# Designing a minibinder for an ACT domain protein

The target was an amino acid-binding ACT domain protein from Bacteroidota.

Target sequence: MTIRQLSVFLENKTGHLNQILSVLAQNDINIIALTVADSSDYGILRAIVSDPEKALQALRAEQFTVRVHDIFSLEMDAAPGSMSKILDLFTAADICIEYVYAFSFGSKSILMVRTDKCDEAVKVIEQNKLKSISEADLK

Starting binder: SNYGIEERPMTKTDKIAKAEAKKAFKSFKKAVKGLNKKEIRKLGKKVKKELEKLKALVKQEDAKEFIEMVINTVQKYIDQ

In silico complex, binder last:
């Protein structure tokens, strides 16, 4: 019900981003989704990639600070209000939404959700029959 | 369609802790330029201890992750 996300610390946003993209390309790693949490001089690159373990090893070999996190991945309808309906289920259960992002993959709309209270979030997903996406579904 | 939505519900304390972590890291990077390996290890351990205290004040996982990644980056300077 989760997929692996890379988080890479950006000590120099412009220079590090270019270097990271080059490392991933050199290792034949596709970028499925990408977002940058930008607030000032330093940031965190969050990425869904085709081979998270290979990416982790390749980026660490280039001296980047990299972590892998499990993040909830849900299919949503392309209809208006679909995202807010899903997010309301978490907030109604007193679960904080730390961040979200969405992307299209083929004909699917994918919502990535980071929450607190992960065990409770799993229950919300199961009780409301939300459709989880696996890493195999992104191939 | 491509959606890039990011929600960051941070408390005042979380915002202050992140800002303090950024300041500590900026000062650390500046100081490291003039230090040998022993001095970098000593300063880095001190800065990590301060960053751990800041992390302990933070409730939001996103802000905690940011500080953890700063700590890990300081550790890399120590290990080089």
């Amino acid at each position: 019900m989760t997929i692996r996300q890379l988080s890479v610390f950006l000590e120099n946003k412009t220079g590090h981003l270019n270097q990271i993209l080059s490392v991933l390309a050199q290792n034949d790693i596709n970028i499925i989704a990408l977002t940058v949490a930008d607030s000032s001089d330093y940031g965190i690159l969050r990425a869904i990639v085709s081979d998270p373990e290979k990416a982790l090893q390749a980026l660490r070999a280039e001296q980047f600070t990299v972590r892998v996190h499990d993040i909830f991945s849900l299919e949503m309808d392309a209809a208006p209000g679909s995202m807010s309906k899903i997010l309301d289920l978490f907030t109604a259960a007193d679960i904080c939404i730390e961040y979200v992002y969405a992307f299209s993959f083929g004909s699917k709309s994918i919502l990535m959700v980071r929450t607190d209270k992960c065990d409770e979030a799993v229950k919300v997903i199961e009780q409301n029959k939300l459709k989880s996406i696996s890493e195999a579904d992104l191939k | 369609s491509n959606y890039g939505i990011e929600e960051r519900p941070m408390t005042k304390t979380d915002k202050i802790a992140k800002a303090e972590a950024k300041k500590a890291f900026k000062s650390f990077k500046k100081a490291v330029k003039g230090l040998n390996k022993k001095e970098i290890r000593k300063l880095g351990k001190k800065v990590k201890k301060e960053l751990e205290k800041l992390k302990a004040l933070v409730k939001q996982e996103d802000a905690k992750e940011f500080i953890e990644m700063v700590i890990n980056t300081v550790q890399k300077y120590i290990d080089q």

Every structure and binding effect here was inferred by computation, not observed in an experiment.

## The binder's N-terminal loop and third helix

We began with E6->I and N72->D. In the binder's loop, E6 had no lasting partner, while N72 on helix 3 only grazed target T65 and R67. The pair was predicted to be advantageous and became the incumbent, the design to beat. I6 lay against target V100 with a backbone-to-backbone hydrogen bond, and D72 met target T65 and formed a salt bridge with R67. Binder Y3 and E7 gained contacts too. An anchored loop, the new charge pair, or both could have been responsible.

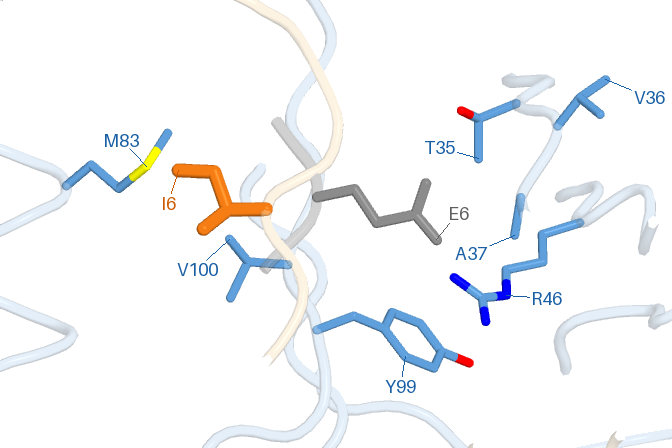
E6->I is shown with the old side chain gray, the new one orange, and target residues including M83, Y99 and V100 blue. Each close-up shows one of several predicted models, with close polar atoms joined by dashes; the text follows the consensus of the predictions, so the two can differ.

Next came K26->V with M69->G. K26, on helix 1, had paired with target D41 and leaned on Y42. M69, on helix 3, had spread across target strand residues S7, V8, F9, I44, T65, V66 and R67. The prediction was a damaging one. V26 merely brushed target Y42, and G69 hardly reached F9 and T65. Glycine probably left that surface uncovered and weakened the helix, though the lost salt bridge could have contributed.

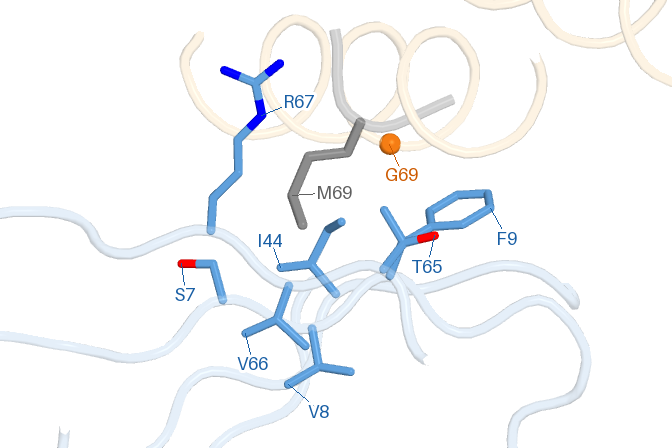
M69->G is shown against target S7, F9, I44, T65 and R67.

F66->L, alone, replaced a helix 3 ring that rested on target F9, Y42 and I44. It was predicted to be tolerated, and a tie left the incumbent in place. Leucine reached the same residues plus target G43, suggesting that this hydrophobic patch did not require an aromatic partner.

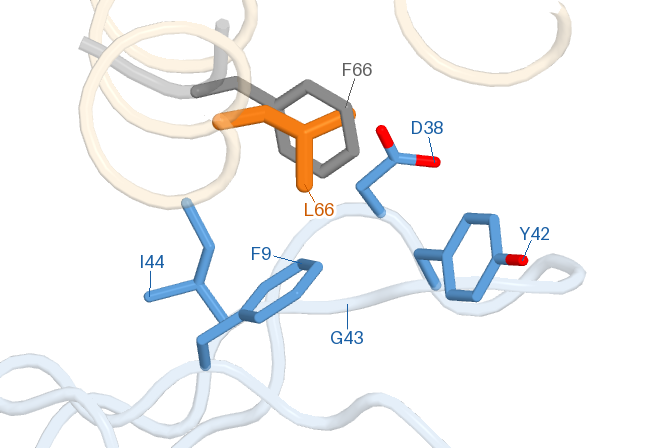
F66->L appears among target F9, Y42, G43 and I44.

The same F66->L was then joined by Y3->N, in the loop, where tyrosine had touched target A102 and F103 and hydrogen-bonded to S104. This variant, too, was tolerated in the predictions. L66 sat as before, while N3 found no steady partner, so the tyrosine's contacts seemed dispensable.

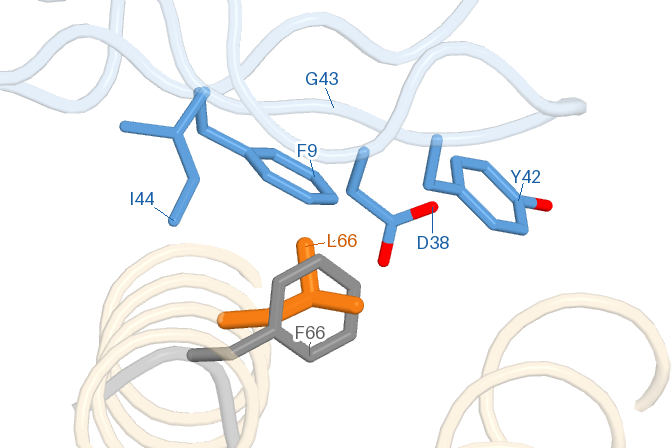
F66->L is drawn with target F9, D38, Y42 and I44.

Another variant combined I5->E and E65->W. Loop residue I5 had rested on target Y101, and E65 on helix 3 had touched target H69 and paired with R114. Together they were predicted to be damaging. Yet E5 contacted target T35, A37 and Y101 and bridged to R46, while W65 lay on target R67 and H69. Partly burying a carboxylate, or losing the R114 pairing, may have cost more than the new contacts repaid.

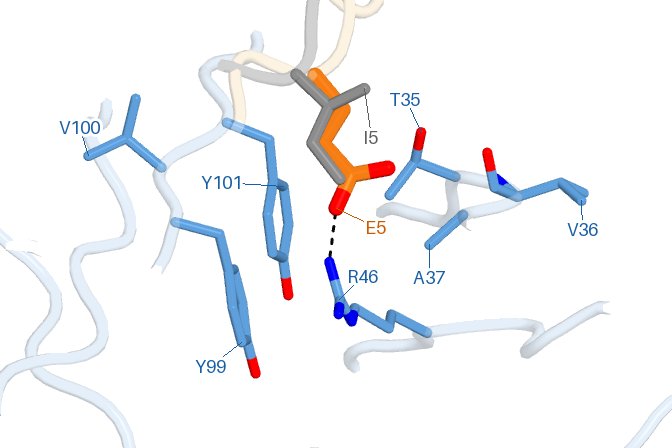
I5->E is shown beside target T35, A37, R46 and Y101.

G4->I and I6->S both fell in the loop. G4 had skimmed target V100, Y101 and A102, and I6 had held V100 through side chain and backbone. The computed verdict was that they were tolerated. S6 kept only the backbone bond, while I4 reached target M83 and made its own backbone bond to Y101. A gain at one position may have offset a loss at the other.

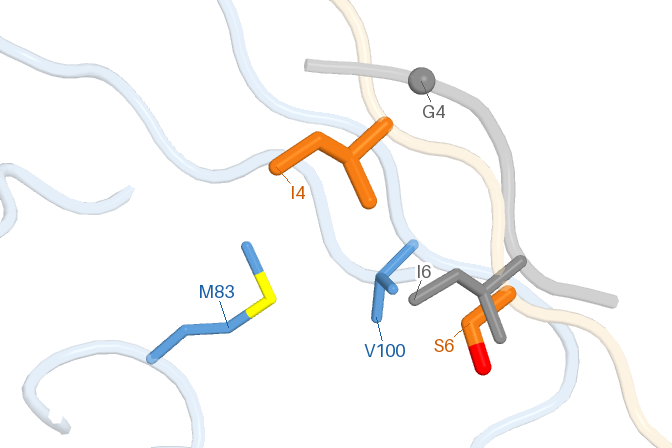
G4->I and I6->S appear with target M83 and V100.

## The target's D41–Y42 loop and nearby strands

K26->W, by itself, put a large ring in place of the lysine that engaged target D41 and Y42. The swap was predicted to be tolerated. Tryptophan scarcely touched Y42 and the salt bridge was gone, which suggested that this charge pair was worth little. It also pointed to M69->G as the likelier culprit in the earlier pairing with K26->V.

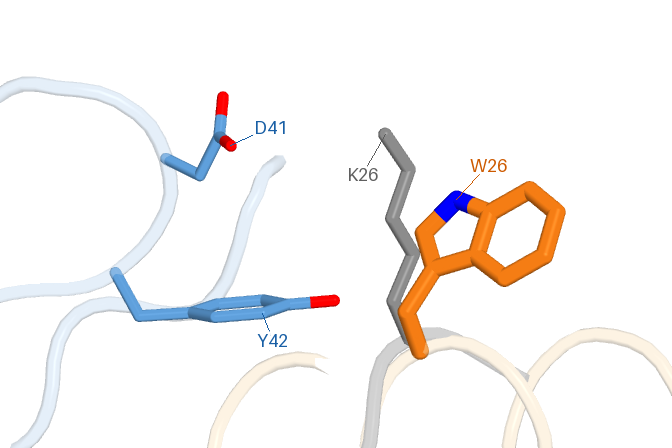
K26->W is shown next to target D41 and Y42.

K26->R and M69->L changed that same lysine along with the methionine spanning the target strands around F9. Modelling found the combination tolerated. R26 only grazed target D41 and Y42, and L69 kept a smaller footprint on target F9, I44 and R67. Unlike glycine, leucine apparently covered enough of this surface.

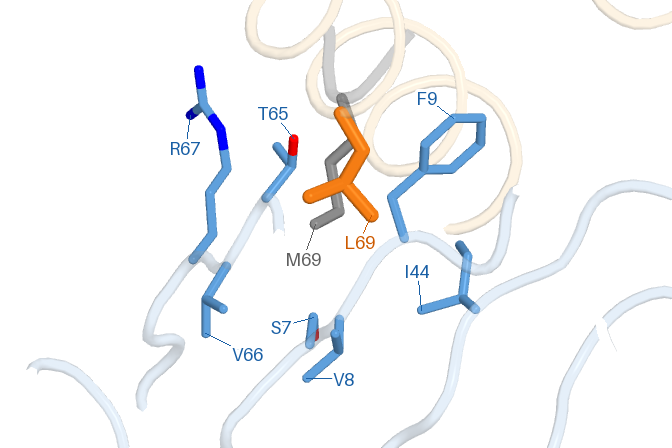
M69->L is seen over target strand residues including F9, I44 and R67.

Then came E7->D with K26->I. In the binder's loop, E7 had paired with target R46 and lain against Y99, while K26 had its usual partners, target D41 and Y42. This variant was predicted to be damaging. D7 still bridged to R46 but no longer reached Y99, and I26 touched only Y42. Since position 26 had accepted other residues, the shortened acid was the stronger suspect, although it was never tested alone.

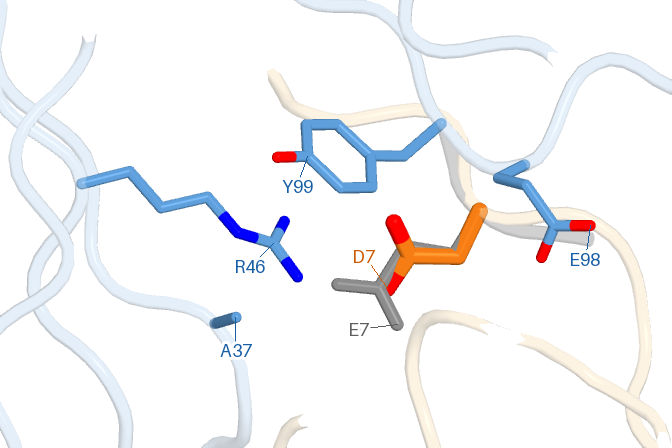
E7->D is drawn with target R46, E98 and Y99.

## Around target F9, E11 and T65

E7->G removed the side chain that met target R46 and Y99. With it, T73->L replaced a helix 3 threonine that touched target F9 and E11 and hydrogen-bonded to T65. The predicted effect was damaging. G7 made only glancing contact with target E98 and Y99. L73 kept the threonine's neighbours without the hydrogen bond, and binder F25 lost its hold on target F9 and E11. A looser loop, crowding by leucine, or both might explain it.

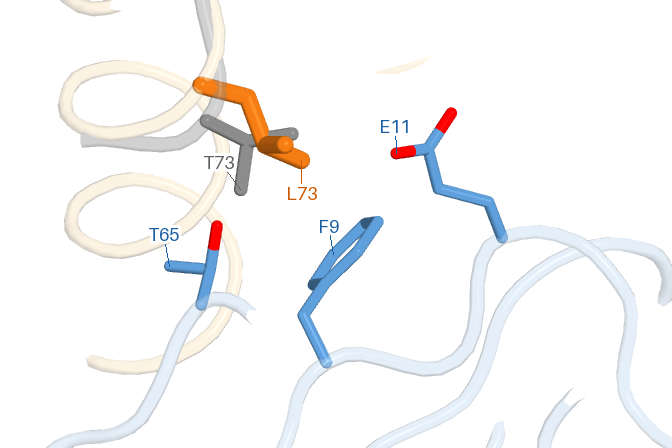
T73->L is shown with target F9, E11 and T65.

K26->E reversed the charge facing target D41 and Y42, while D72->G removed the aspartate that met target T65 and R67. These mutations were also predicted to be damaging. E26 retained only Y42, G72 hardly reached T65, and binder F66 and M69 each shed some packing. Losing the R67 pairing and putting glycine in a helix were plausible causes, as was placing an acid near target D41.

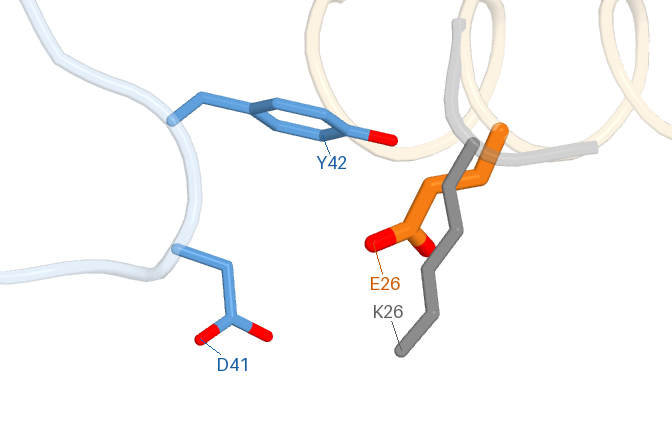
K26->E appears beside target D41 and Y42.

T73->V exchanged the hydroxyl bonded to target T65 for a methyl group, next to target F9 and E11. It came out as tolerated in the calculation. Valine sat against F9 and T65, so the hydrogen bond seemed optional when the side chain kept its size and shape.

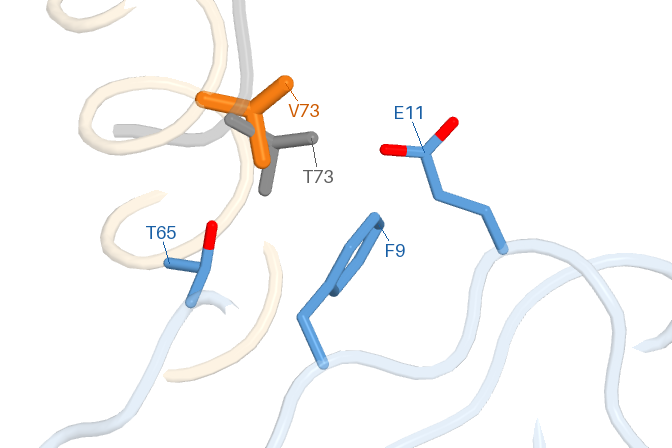
T73->V is drawn among target F9, E11 and T65.

Y3->M arrived with K29->R. Y3 had contacted target A102, F103 and S104, and K29 on helix 1 had formed a salt bridge with target E11. The pair was predicted to be tolerated. M3 had no lasting contact, and R29 hydrogen-bonded to the backbone of E11. Once again, the tip of the binder's loop appeared to contribute little.

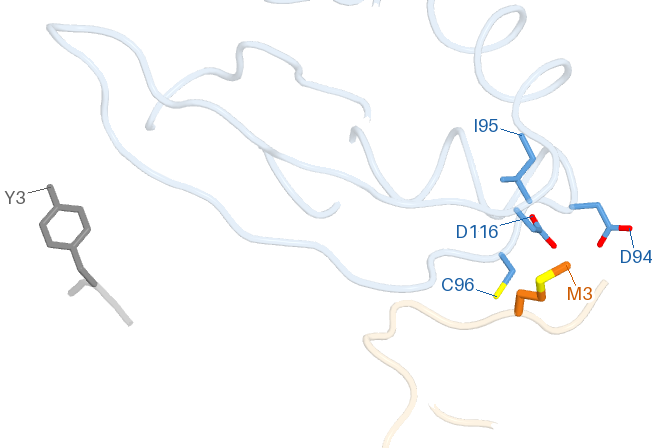
Y3->M is shown with the old binder laid onto the new pose, near target D94, I95, C96 and D116.

D72->E lengthened the acid that lay on target T65 and paired with R67. The extra methylene was tolerated, according to the prediction. Glutamate preserved both interactions, suggesting that charge mattered more here than exact reach.

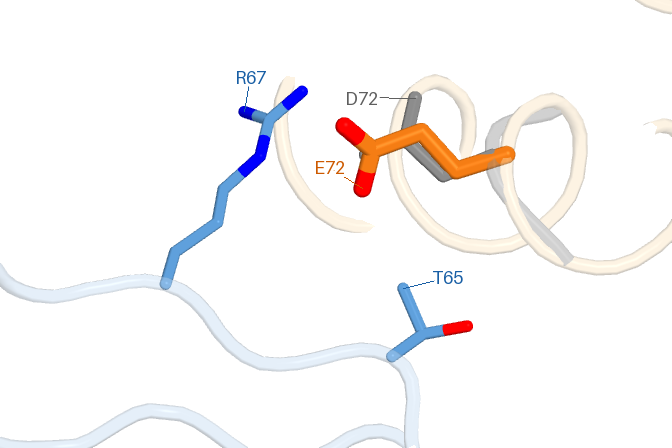
D72->E is seen with target T65 and R67.

## Around target R46, E98 and Y99

D62->T, on helix 3, replaced an aspartate that bridged to target R46 and rested on Y99. This mutation was predicted to be advantageous, and it joined I6 and D72 in the incumbent. Threonine kept the Y99 contact and gave up the salt bridge, so the contacts alone did not explain the gain. Perhaps a neutral residue was easier to shield from water, or eased repulsion from target E98.

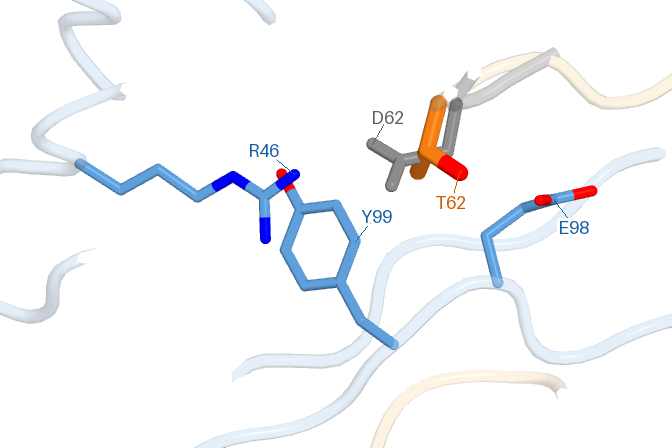
D62->T is shown among target R46, E98 and Y99.

On that background came R8->M and F25->Y. Loop residue R8 had touched target C96 and held E98 through a salt bridge and a backbone hydrogen bond. F25, on helix 1, had lain against target F9, E11 and Y42. Predictions rated the variant as tolerated, and it was not carried forward. M8 lost the salt bridge but kept the backbone bond and added target I97. Y25 gained a hydrogen bond to target E11 as binder Y77 lost one, so the trades may have cancelled.

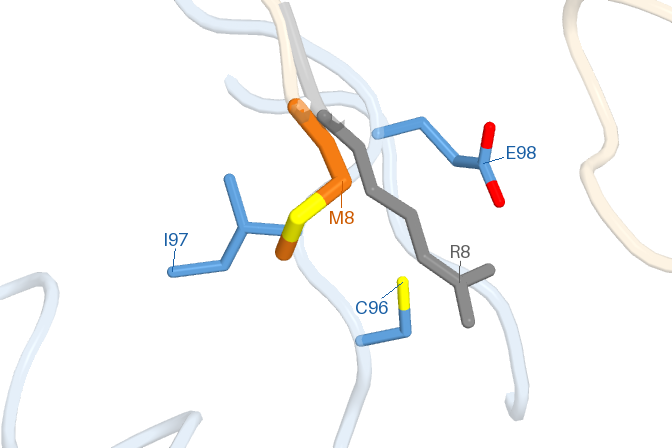
R8->M appears alongside target C96, I97 and E98.

## The target's F9 and I44 patch

E52->Q altered a helix 2 residue with no steady target contact, while M69->L again replaced the methionine stretched over the target's strands. The result was predicted to be tolerated, leaving the incumbent unchanged. Q52 likewise found no partner, and L69 settled on target F9, I44 and R67, which again seemed to be enough.

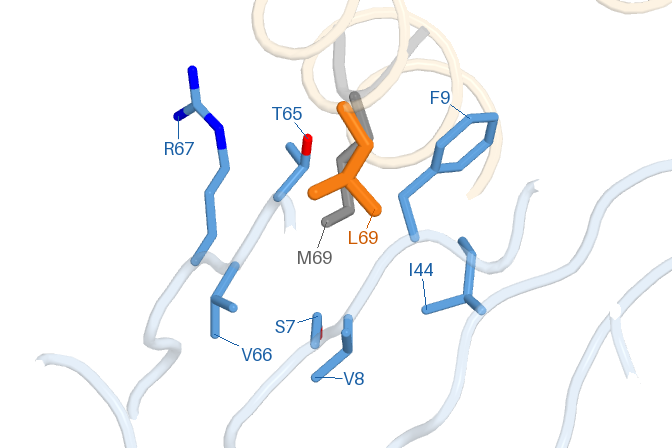
M69->L is drawn with target V8, F9, I44 and R67.

F66->L and M69->L were then combined. F66 had covered target F9, Y42 and I44, and M69 had shared F9 and I44 within its broader footprint. The double mutation was predicted to be advantageous and became the incumbent. L66 added target G43, L69 touched target F9, I44, T65 and R67, and binder T62 gained a hydrogen bond to target R46. Neither leucine had brought a gain without the other, so they may have fitted the patch better together. However, F66->L had never been tried alone with T62 present.

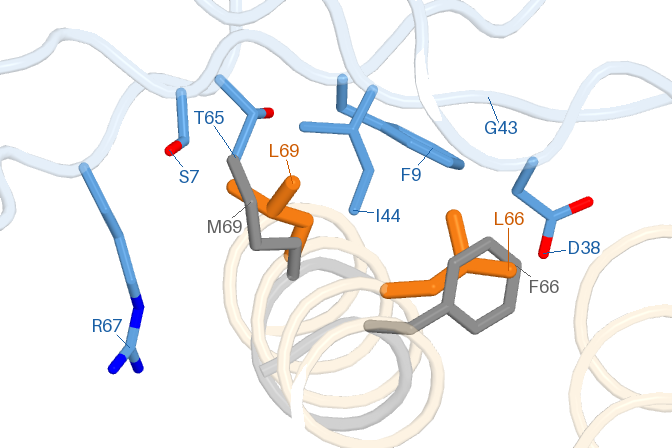
F66->L and M69->L are shown with target F9, G43, I44, T65 and R67.

## The whole interface

The best design carried E6->I, D62->T, F66->L, M69->L and N72->D, a set predicted to be strongly advantageous relative to the start.

Final binder: SNYGIIERPMTKTDKIAKAEAKKAFKSFKKAVKGLNKKEIRKLGKKVKKELEKLKALVKQETAKELIELVIDTVQKYIDQ

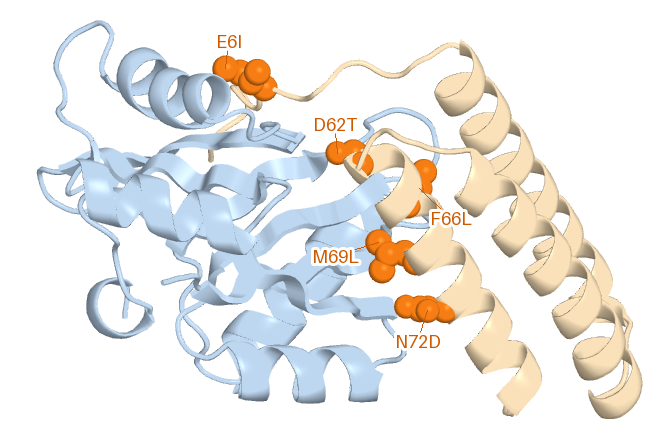
The final complex is shown with the target pale blue, the binder pale orange, and side chains that differ from the start as orange spheres.

So what did this target want? At the centre, the predictions favored hydrophobic cover over target F9, Y42 and I44, supplied by leucines at binder positions 66 and 69, with an aromatic ring at 25 and V70 alongside. Nearby, they favored a compact threonine or valine at binder position 73, an acid of either length at 72 facing target R67, and threonine over aspartate at 62.

They also favored a binder loop lying along target E98 to Y101, with backbone hydrogen bonds from positions 6 and 8, isoleucines at 5 and 6, and a glutamate at 7 long enough to reach target Y99. Binder positions 3 and 26 seemed more forgiving.

The changes to avoid, each seen only alongside another mutation, were glycine at binder position 69 or 72, a shorter residue at 7, leucine at 73, glutamate at 5 or 26, and tryptophan at 65. Overall, predicted binding appeared to depend more on well-fitted packing and an anchored loop than on keeping every salt bridge.